# Fitting a nanobody to acylphosphatase

The nanobody in this example covers a stretch of β-sheet on a metazoan acylphosphatase, together with the loops at its edge. The surface is largely polar, with an exposed phenylalanine among acidic, basic and glutamine side chains.

Target sequence: MANNEKLTTVDYEVFGRVQGVFFRKYTQAEGKKLGLVGWVQNTEQGTVRGQLQGPNCKIQAMKAWLKNKGSPKSRIDKAEFSNEKDIQKLVFEDFTVRK

Starting nanobody: QVQLQESGGGLVQAGGSLRLSCAASGFTLSRSAMGWYRQAPGKEREFVAWILSSGITVYADSVKGRFTISRDNAKNTVYLQMNSLKPEDTAVYYCARFVGRRGHYYDYWGQGTQVTVSS

Predicted complex (target, then binder):
């Protein structure tokens, strides 16, 4: 039935041409659209990383977006996910872009 | 100035192995993300593997389990160990470095080394 109400956390890192293409802005927008909380950050190594929290079904939708779509000008070579697990309570209250 | 020099390419039979090297200069390898890409004739350059400064490695699905990216920080060199080679792996292989800084993205590429896998 509605196991979509189970809360999940996951860490992510996206590899490819993902900086200088508004990737963080689009990631924040998609996360908010899906009702997720967390954060997104550019790294000095040219990747984008962050954390996602929210209903499991929305987490899986966001993972698919990070793997297959991204921002219009991006090229996603690989999206990696780690530390995926159920949680009882959200740690974050918003979806922020970190510097 | 950043320079990347690949070596170790050549002709190999299907099922065989090669080890590619990428000698780096002009930056500290241990603090950098490095990658391997490849380009077959008539095709777009495609991702093969990345290694982060932390040691985390990431692979394209087509090479996972067969290829291993590694580095030797003392020699400032990145490696790609290629096992169980297939004719589909035939391509020019490029070493790359990626830097994101102050909203700018920079990529640096070597000249490439040819790998040819005969059936």
């Amino acid at each position: 039935m509605a196991n979509n109400e189970k809360l999940t956390t996951v860490d992510y890192e996206v590899f490819g041409r993902v900086q200088g293409v508004f990737f963080r802005k689009y990631t924040q927008a998609e996360g908010k659209k899906l009702g997720l909380v967390g954060w997104v950050q550019n790294t000095e190594q040219g990747t984008v990383r962050g954390q996602l929290q929210g209903p499991n079904c929305k987490i899986q939708a966001m993972k698919a977006w990070l793997k297959n779509k991204g921002s219009p000008k991006s090229r996603i070579d690989k999206a990696e996910f780690s530390n995926e697990k159920d949680i009882q309570k959200l740690v974050f209250e918003d979806f922020t872009v970190r510097k | 100035q950043v320079q990347l020099q690949e070596s170790g390419g050549g002709l190999v039979q299907a099922g065989g192995s090669l080890r590619l090297s990428c000698a780096a200069s002009g930056f500290t390898l241990s603090r950098s993300a490095m990658g391997w890409y490849r380009q077959a004739p008539g095709k777009e350059r495609e991702f093969v593997a990345w290694i982060l400064s932390s040691g985390i490695t990431v692979y394209a699905d087509s090479v996972k389990g067969r290829f291993t990216i590694s580095r030797d920080n003392a020699k400032n060199t990145v490696y790609l160990q290629m096992n169980s080679l297939k004719p589909e792996d035939t391509a020019v292989y490029y070493c790359a470095r990626f830097v994101g800084r102050r909203g700018h993205y920079y990529d640096y590429w070597g000249q490439g080394t040819q790998v040819t896998v005969s059936s």

All structures and mutational effects described here are computed, not measured in the laboratory. Residues are numbered sequentially along each chain, without an antibody numbering scheme.

At the start, the binder's CDR2 covers target F15 with W50, L52 and V58, while binder A33, L52 and S53 surround target Q45. From the framework, Y37 and F47 meet target D77, and D61 forms a salt bridge with target K78. CDR3 reaches target R17, Q19, E44 and G46. Each mutant is made from, and compared with, the best design so far, called the incumbent.

## 1. S53R and R101I

Binder S53, in CDR2, hydrogen-bonds to target Q45 through both backbone and side chain, whereas R101 in CDR3 has no stable partner. The mutant scores far below the incumbent, which remains the starting design.

No reliable binding arrangement emerges. Replacing a short hydroxyl side chain with arginine may spoil the fit around target Q45, although R101I could also contribute.

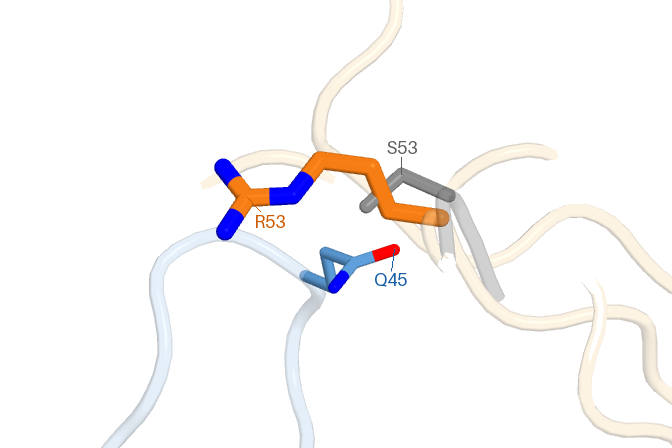
S53R beside target Q45, overlaid on the incumbent's pose, with the old side chain gray, the new one orange and the target blue. Here and below, any dashes link polar atoms that lie close in one sampled model; only those that persist from model to model count as bonds in the text.

## 2. F98L and G100R

In CDR3, F98 grazes target E44 and Q45, and G100 makes a main-chain hydrogen bond to the E44 backbone. Together the mutations are predicted to be severely damaging, and neither is kept.

The binder cannot be placed with confidence. Arginine may be too bulky where the two backbones approach, but its effect cannot be separated from that of F98L.

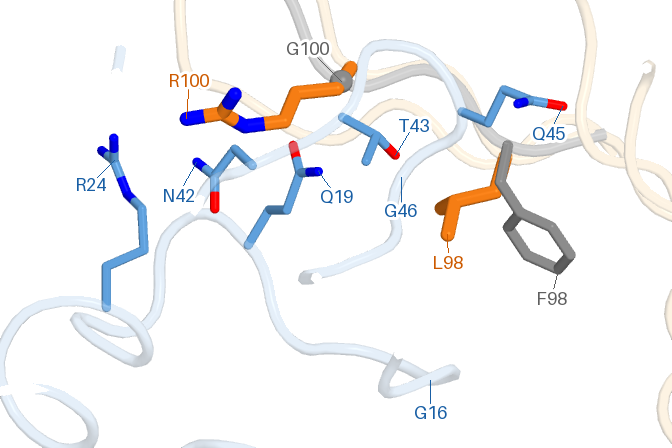
G100R and F98L overlaid on the incumbent's pose, near target Q19, T43 and Q45.

## 3. S53M

This mutation alone replaces the binder serine whose hydroxyl and backbone bond to target Q45. The result is a far poorer predicted binder, so serine stays.

Methionine keeps the backbone bond and rests against Q45, but the side-chain bond disappears, as does the backbone bond from binder A33 to Q45. Nonpolar contact appears to be a poor substitute for a small polar group here.

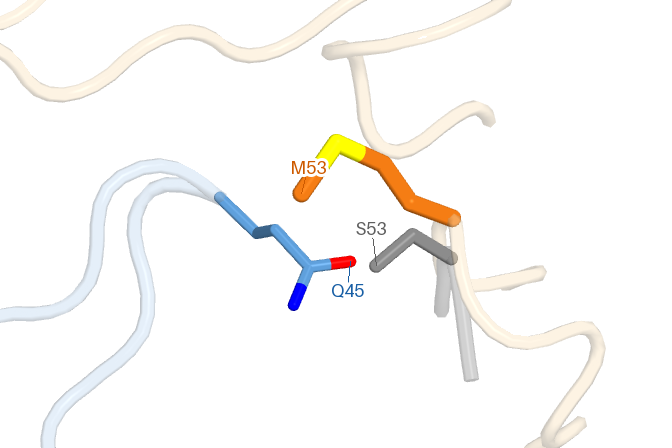
S53M next to target Q45.

## 4. A33P and G100F

A33, in CDR1, lies against target Q45 and bonds to it through its backbone; binder G100 bonds to the backbone of target E44. This mutant scores far below the incumbent and is discarded.

The binder shifts, leaving P33 scarcely touching Q45 and F100 against target Q19 and G20. New hydrogen bonds form elsewhere, but binder W50 exchanges target T47 for G16, and binder Y105 leaves target G46. Proline's missing backbone NH and phenylalanine's bulk are both plausible causes.

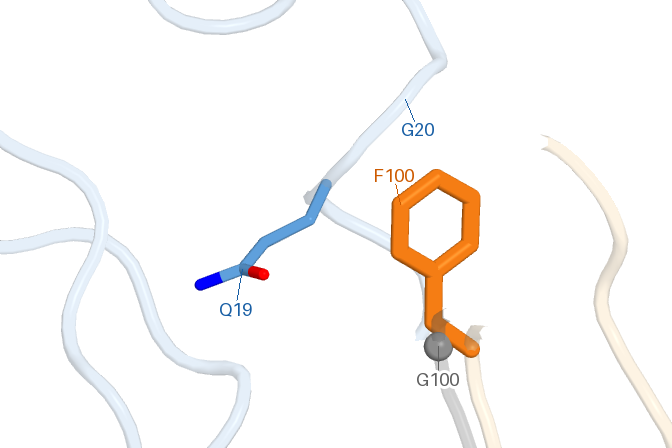
G100F near target Q19 and G20, with the old binder overlaid on the new pose.

## 5. F98H

Binder F98, only lightly in contact with target E44 and Q45, becomes a smaller, polar ring. The mutation is predicted to be advantageous, and this mutant becomes the incumbent.

H98 itself only brushes Q45, so its own contacts do not explain the gain. Elsewhere, binder Y37 gains a hydrogen bond to target R75, while binder W50 now touches target G16 and bonds to D77. Histidine may act indirectly, letting these aromatic residues settle against the sheet.

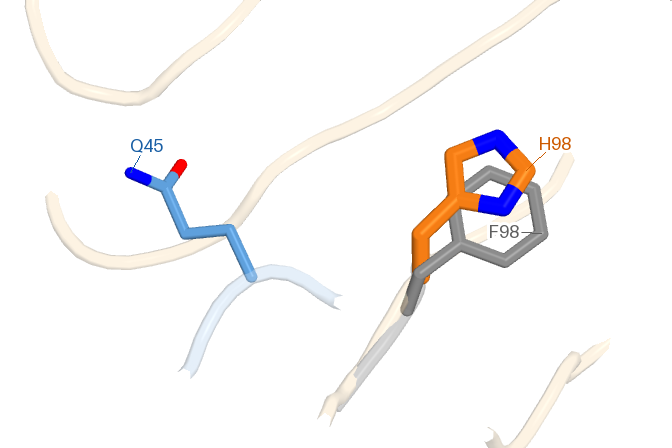
F98H beside target Q45.

## 6. V58W and G100R

V58, in CDR2, nestles against target F15, K78 and E80, while binder G100 pairs with the backbone of target E44. The double mutant is a much poorer predicted binder and is dropped.

Modelling yields no dependable complex. Both mutations put large side chains at close contacts, so crowding at either site could be responsible.

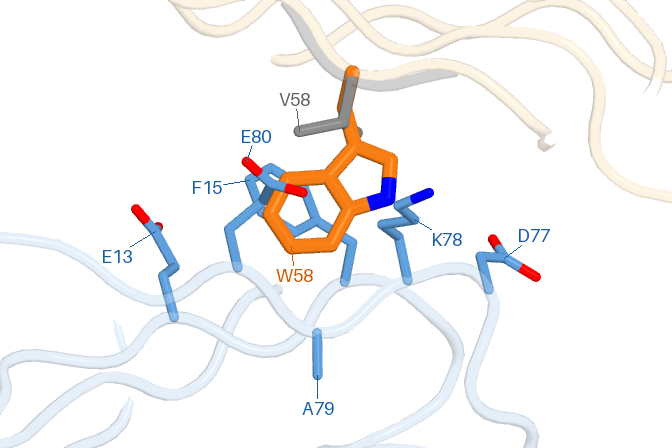
V58W overlaid on the incumbent's pose, near target F15, K78 and E80.

## 7. W50F and G103N

Binder W50 covers target F15, G16 and T47 and hydrogen-bonds to D77. In CDR3, G103 has a backbone-to-backbone bond with target G20. The pair is predicted to be severely damaging, and the incumbent stands.

The mutant's placement is uncertain. Phenylalanine lacks both tryptophan's breadth and its NH donor, and asparagine may restrict a turn that glycine allows. Either could account for the loss.

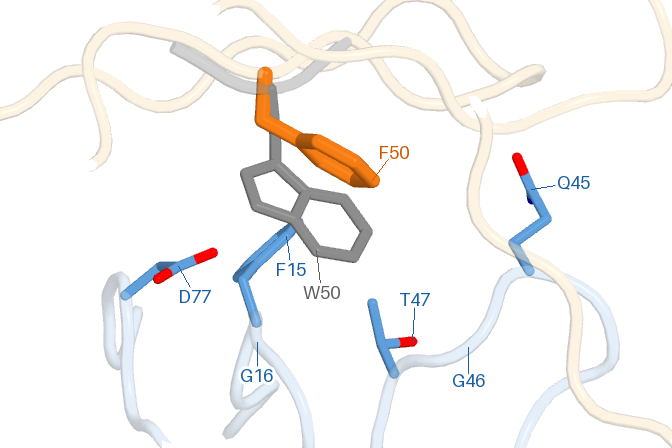
W50F overlaid on the incumbent's pose, near target F15, G16, T47 and D77.

## 8. V58G and H104L

Binder V58 contacts target F15, K78 and E80, and H104 in CDR3 skims target Q19 and G20. The mutant scores far below the incumbent and is set aside.

No trustworthy pose is found. Glycine probably leaves a gap beside F15 and loosens the binder's strand, though leucine may also be unsuited to the target's polar loop.

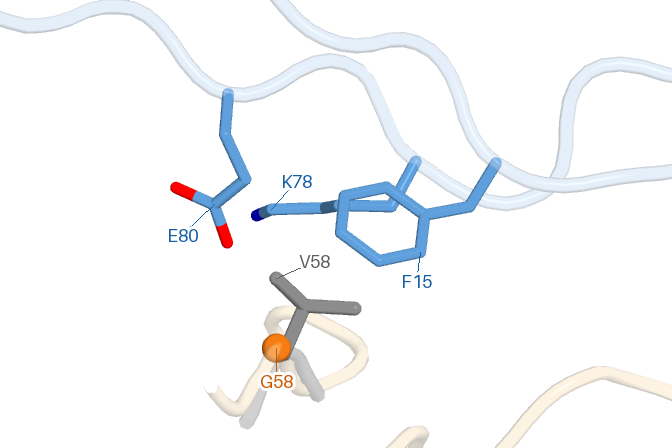
V58G with target F15, K78 and E80.

## 9. S53Q and G100F

These mutations alter the binder serine bonded to target Q45 and the glycine bonded to target E44. They give a poorer predicted binder and are not retained.

Q53 keeps its backbone bond and leans on Q45, while F100 just reaches target Q19. Binder S54 picks up hydrogen bonds to Q45, but binder A33 loses its hold there, and W50 parts from target T47. The new bonds apparently fail to repay these losses, which could stem from either mutation.

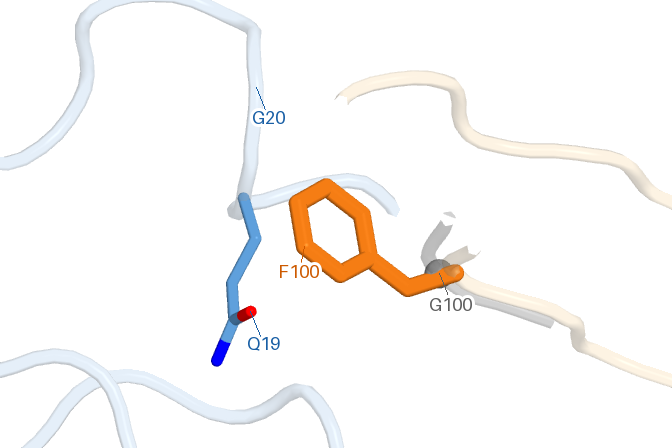
G100F beside target Q19 and G20, with the old binder superimposed on the new pose.

## 10. V58E and H104N

Binder V58 sits among target F15, K78 and E80, and binder H104 lies at the fringe of target Q19 and G20. The combination scores below the incumbent, which is unchanged.

Both new residues keep the old neighbours, but E58 brings a negative charge close to target E80. Repulsion is a likely cost despite the nearby lysine, although H104N may share the blame.

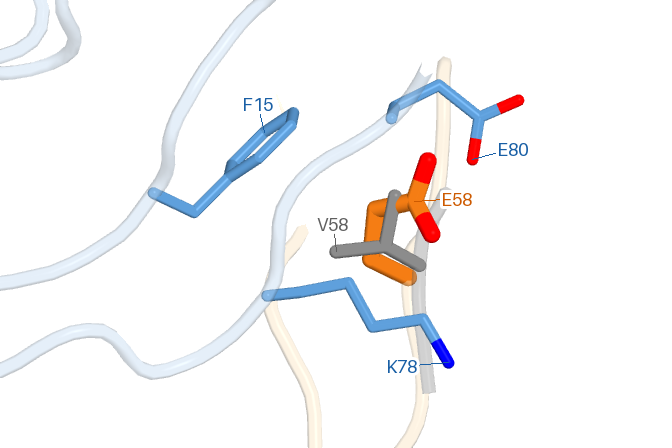
V58E among target F15, K78 and E80.

## 11. V58W

Tryptophan again replaces the binder valine facing target F15, K78 and E80, now with no accompanying mutation. It is predicted to be severely damaging, and valine stays.

The complex cannot be modelled confidently. V58W is therefore enough to disrupt the prediction without G100R, most likely because the indole ring is too large for this site.

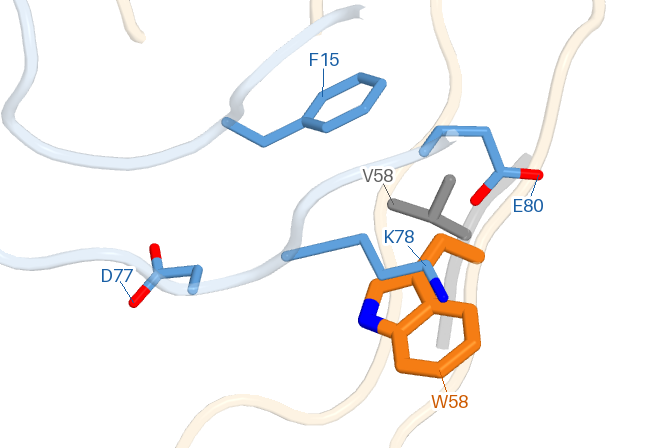
V58W with target F15, D77, K78 and E80.

## 12. G103S

Binder G103, whose main chain bonds to that of target G20, acquires a small polar side chain. The mutant is a poorer predicted binder, so glycine is kept.

S103 hydrogen-bonds to target R24 in place of G20. Binder D107, which pairs with target R75 in the incumbent, loses that salt bridge. Even a small addition here seems to reshape CDR3 at a cost further along the loop.

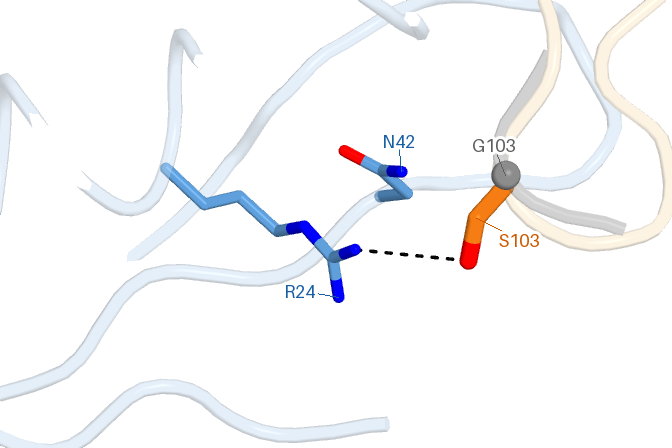
G103S near target R24 and N42.

## 13. H98Y and G100L

Binder H98 makes glancing contact with target Q45, and binder G100 bonds to the backbone of target E44. With both enlarged, the mutant scores far below the incumbent and is rejected.

There is no reliable pose to inspect. The longer ring, the branched leucine or both may crowd CDR3 against the target's turn around E44.

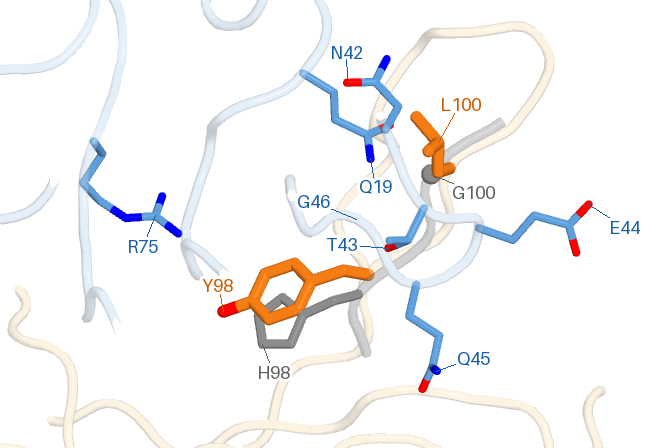
G100L and H98Y overlaid on the incumbent's pose, near target Q19, E44, Q45 and R75.

## 14. S32Y and G100S

S32, in CDR1, lightly touches target Q45, while binder G100 meets target E44 backbone to backbone. The mutant scores above the incumbent and replaces it, so both mutations join F98H.

Y32 remains marginal to the interface. S100 rests against E44 and hydrogen-bonds to target Q19 and the T43 backbone. Binder H104 now settles on target G20, and binder Y105 gains a main-chain bond to Q19. Serine seems small and polar enough to bridge these parts of the target. The contacts point toward G100S, but neither mutation is tested alone, so the credit belongs to the pair.

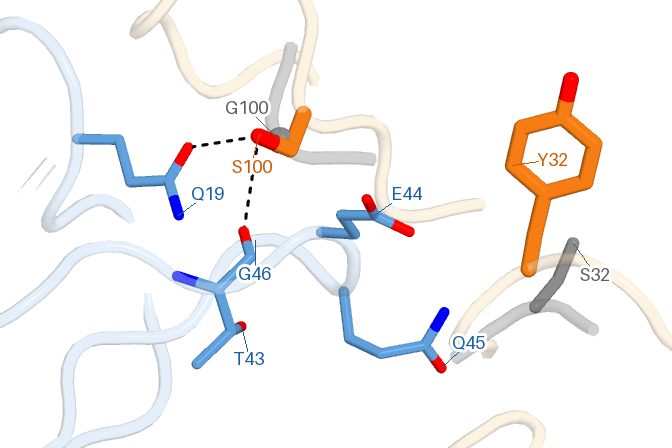
G100S and S32Y with target Q19, T43, E44, Q45 and G46.

## 15. H104E

Binder H104, now lying against target G20, becomes acidic. The mutation is predicted to be damaging and is not adopted.

E104 only skirts target Q19 and G20. A flexible carboxylate side chain probably covers the exposed glycine less well than a flat histidine ring.

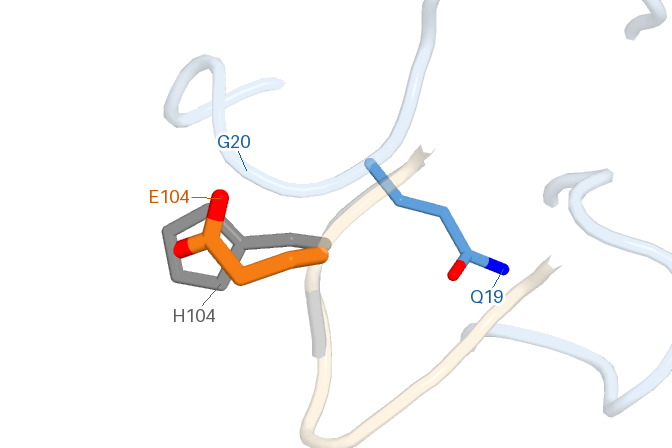
H104E beside target Q19 and G20.

## 16. V58I and D107T

Binder V58 touches target F15, K78 and E80, and D107 in CDR3 forms a salt bridge with target R75. This is a far poorer predicted binder, and the incumbent holds.

I58 preserves valine's contacts, but T107 has no lasting partner, and binder Y37 and Y105 lose their hydrogen bonds to R75. Binder K64 also comes near the like-charged target K78. The aspartate may hold R75 in place for the tyrosines, though a cost from isoleucine cannot be excluded.

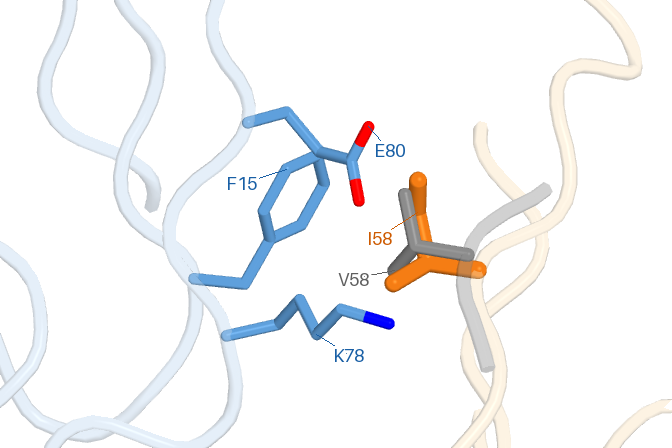
V58I against target F15, K78 and E80.

## 17. A33D and Y106S

Binder A33 abuts target Q45, whereas Y106 in CDR3 makes no consistent target contact. The pair is predicted to be severely damaging, and neither mutation is kept.

No convincing complex results. Aspartate may force a charge into a tight space, or removing the tyrosine may deprive CDR3 of internal support.

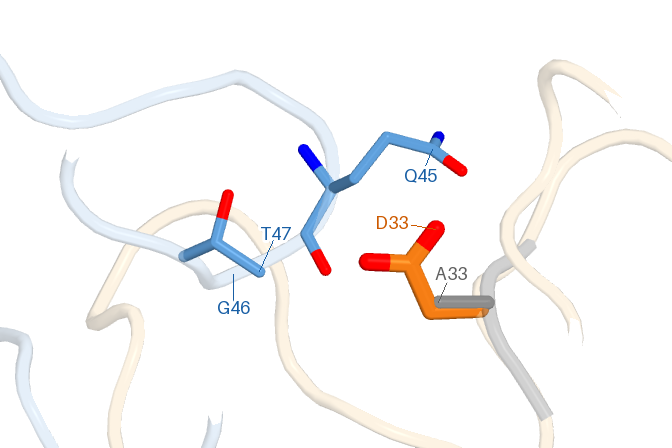
A33D overlaid on the incumbent's pose, near target Q45, G46 and T47.

## What this target favors

The best design is mutant 14, carrying S32Y, F98H and G100S. It scores far above the starting nanobody, and its interface is predicted with confidence.

Final sequence: QVQLQESGGGLVQAGGSLRLSCAASGFTLSRYAMGWYRQAPGKEREFVAWILSSGITVYADSVKGRFTISRDNAKNTVYLQMNSLKPEDTAVYYCARHVSRRGHYYDYWGQGTQVTVSS

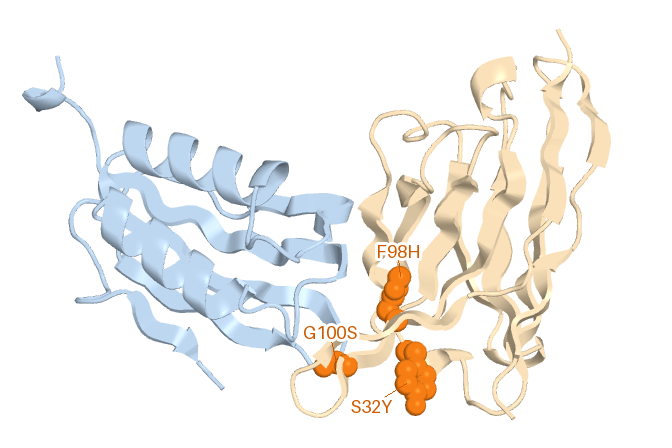
The final complex, with the target pale blue, the binder pale orange and the side chains that differ from the start as orange spheres.

On the target's sheet, the predictions favor a broad aromatic residue with a hydrogen-bond donor at binder position 50, covering target F15 and reaching D77. Position 58 suits a compact hydrophobic residue such as valine. Tryptophan there is damaging alone, while glycine, glutamate and isoleucine appear only in losing pairs. Around this centre, the favored design matches binder D61 to target K78 and binder D107 to target R75, supported by the binder's aromatic Y37, F47 and Y105.

Around target Q45, the predictions favor small binder residues, with alanine at 33 and a hydrogen-bonding serine at 53. Histidine is preferred to phenylalanine at binder position 98, apparently for indirect reasons. Along target Q19 and G20, the favored CDR3 has serine at 100 (tested only alongside Y32), glycine at 103 and histidine at 104.

The changes to avoid are large side chains at binder positions 53, 58 and 100, acids facing target E80 or G20, and loss of the acidic partner for target R75, although much of this evidence comes from double mutants. Overall, the predictions favor close-fitting residues that add polar contacts while leaving the surrounding network in place.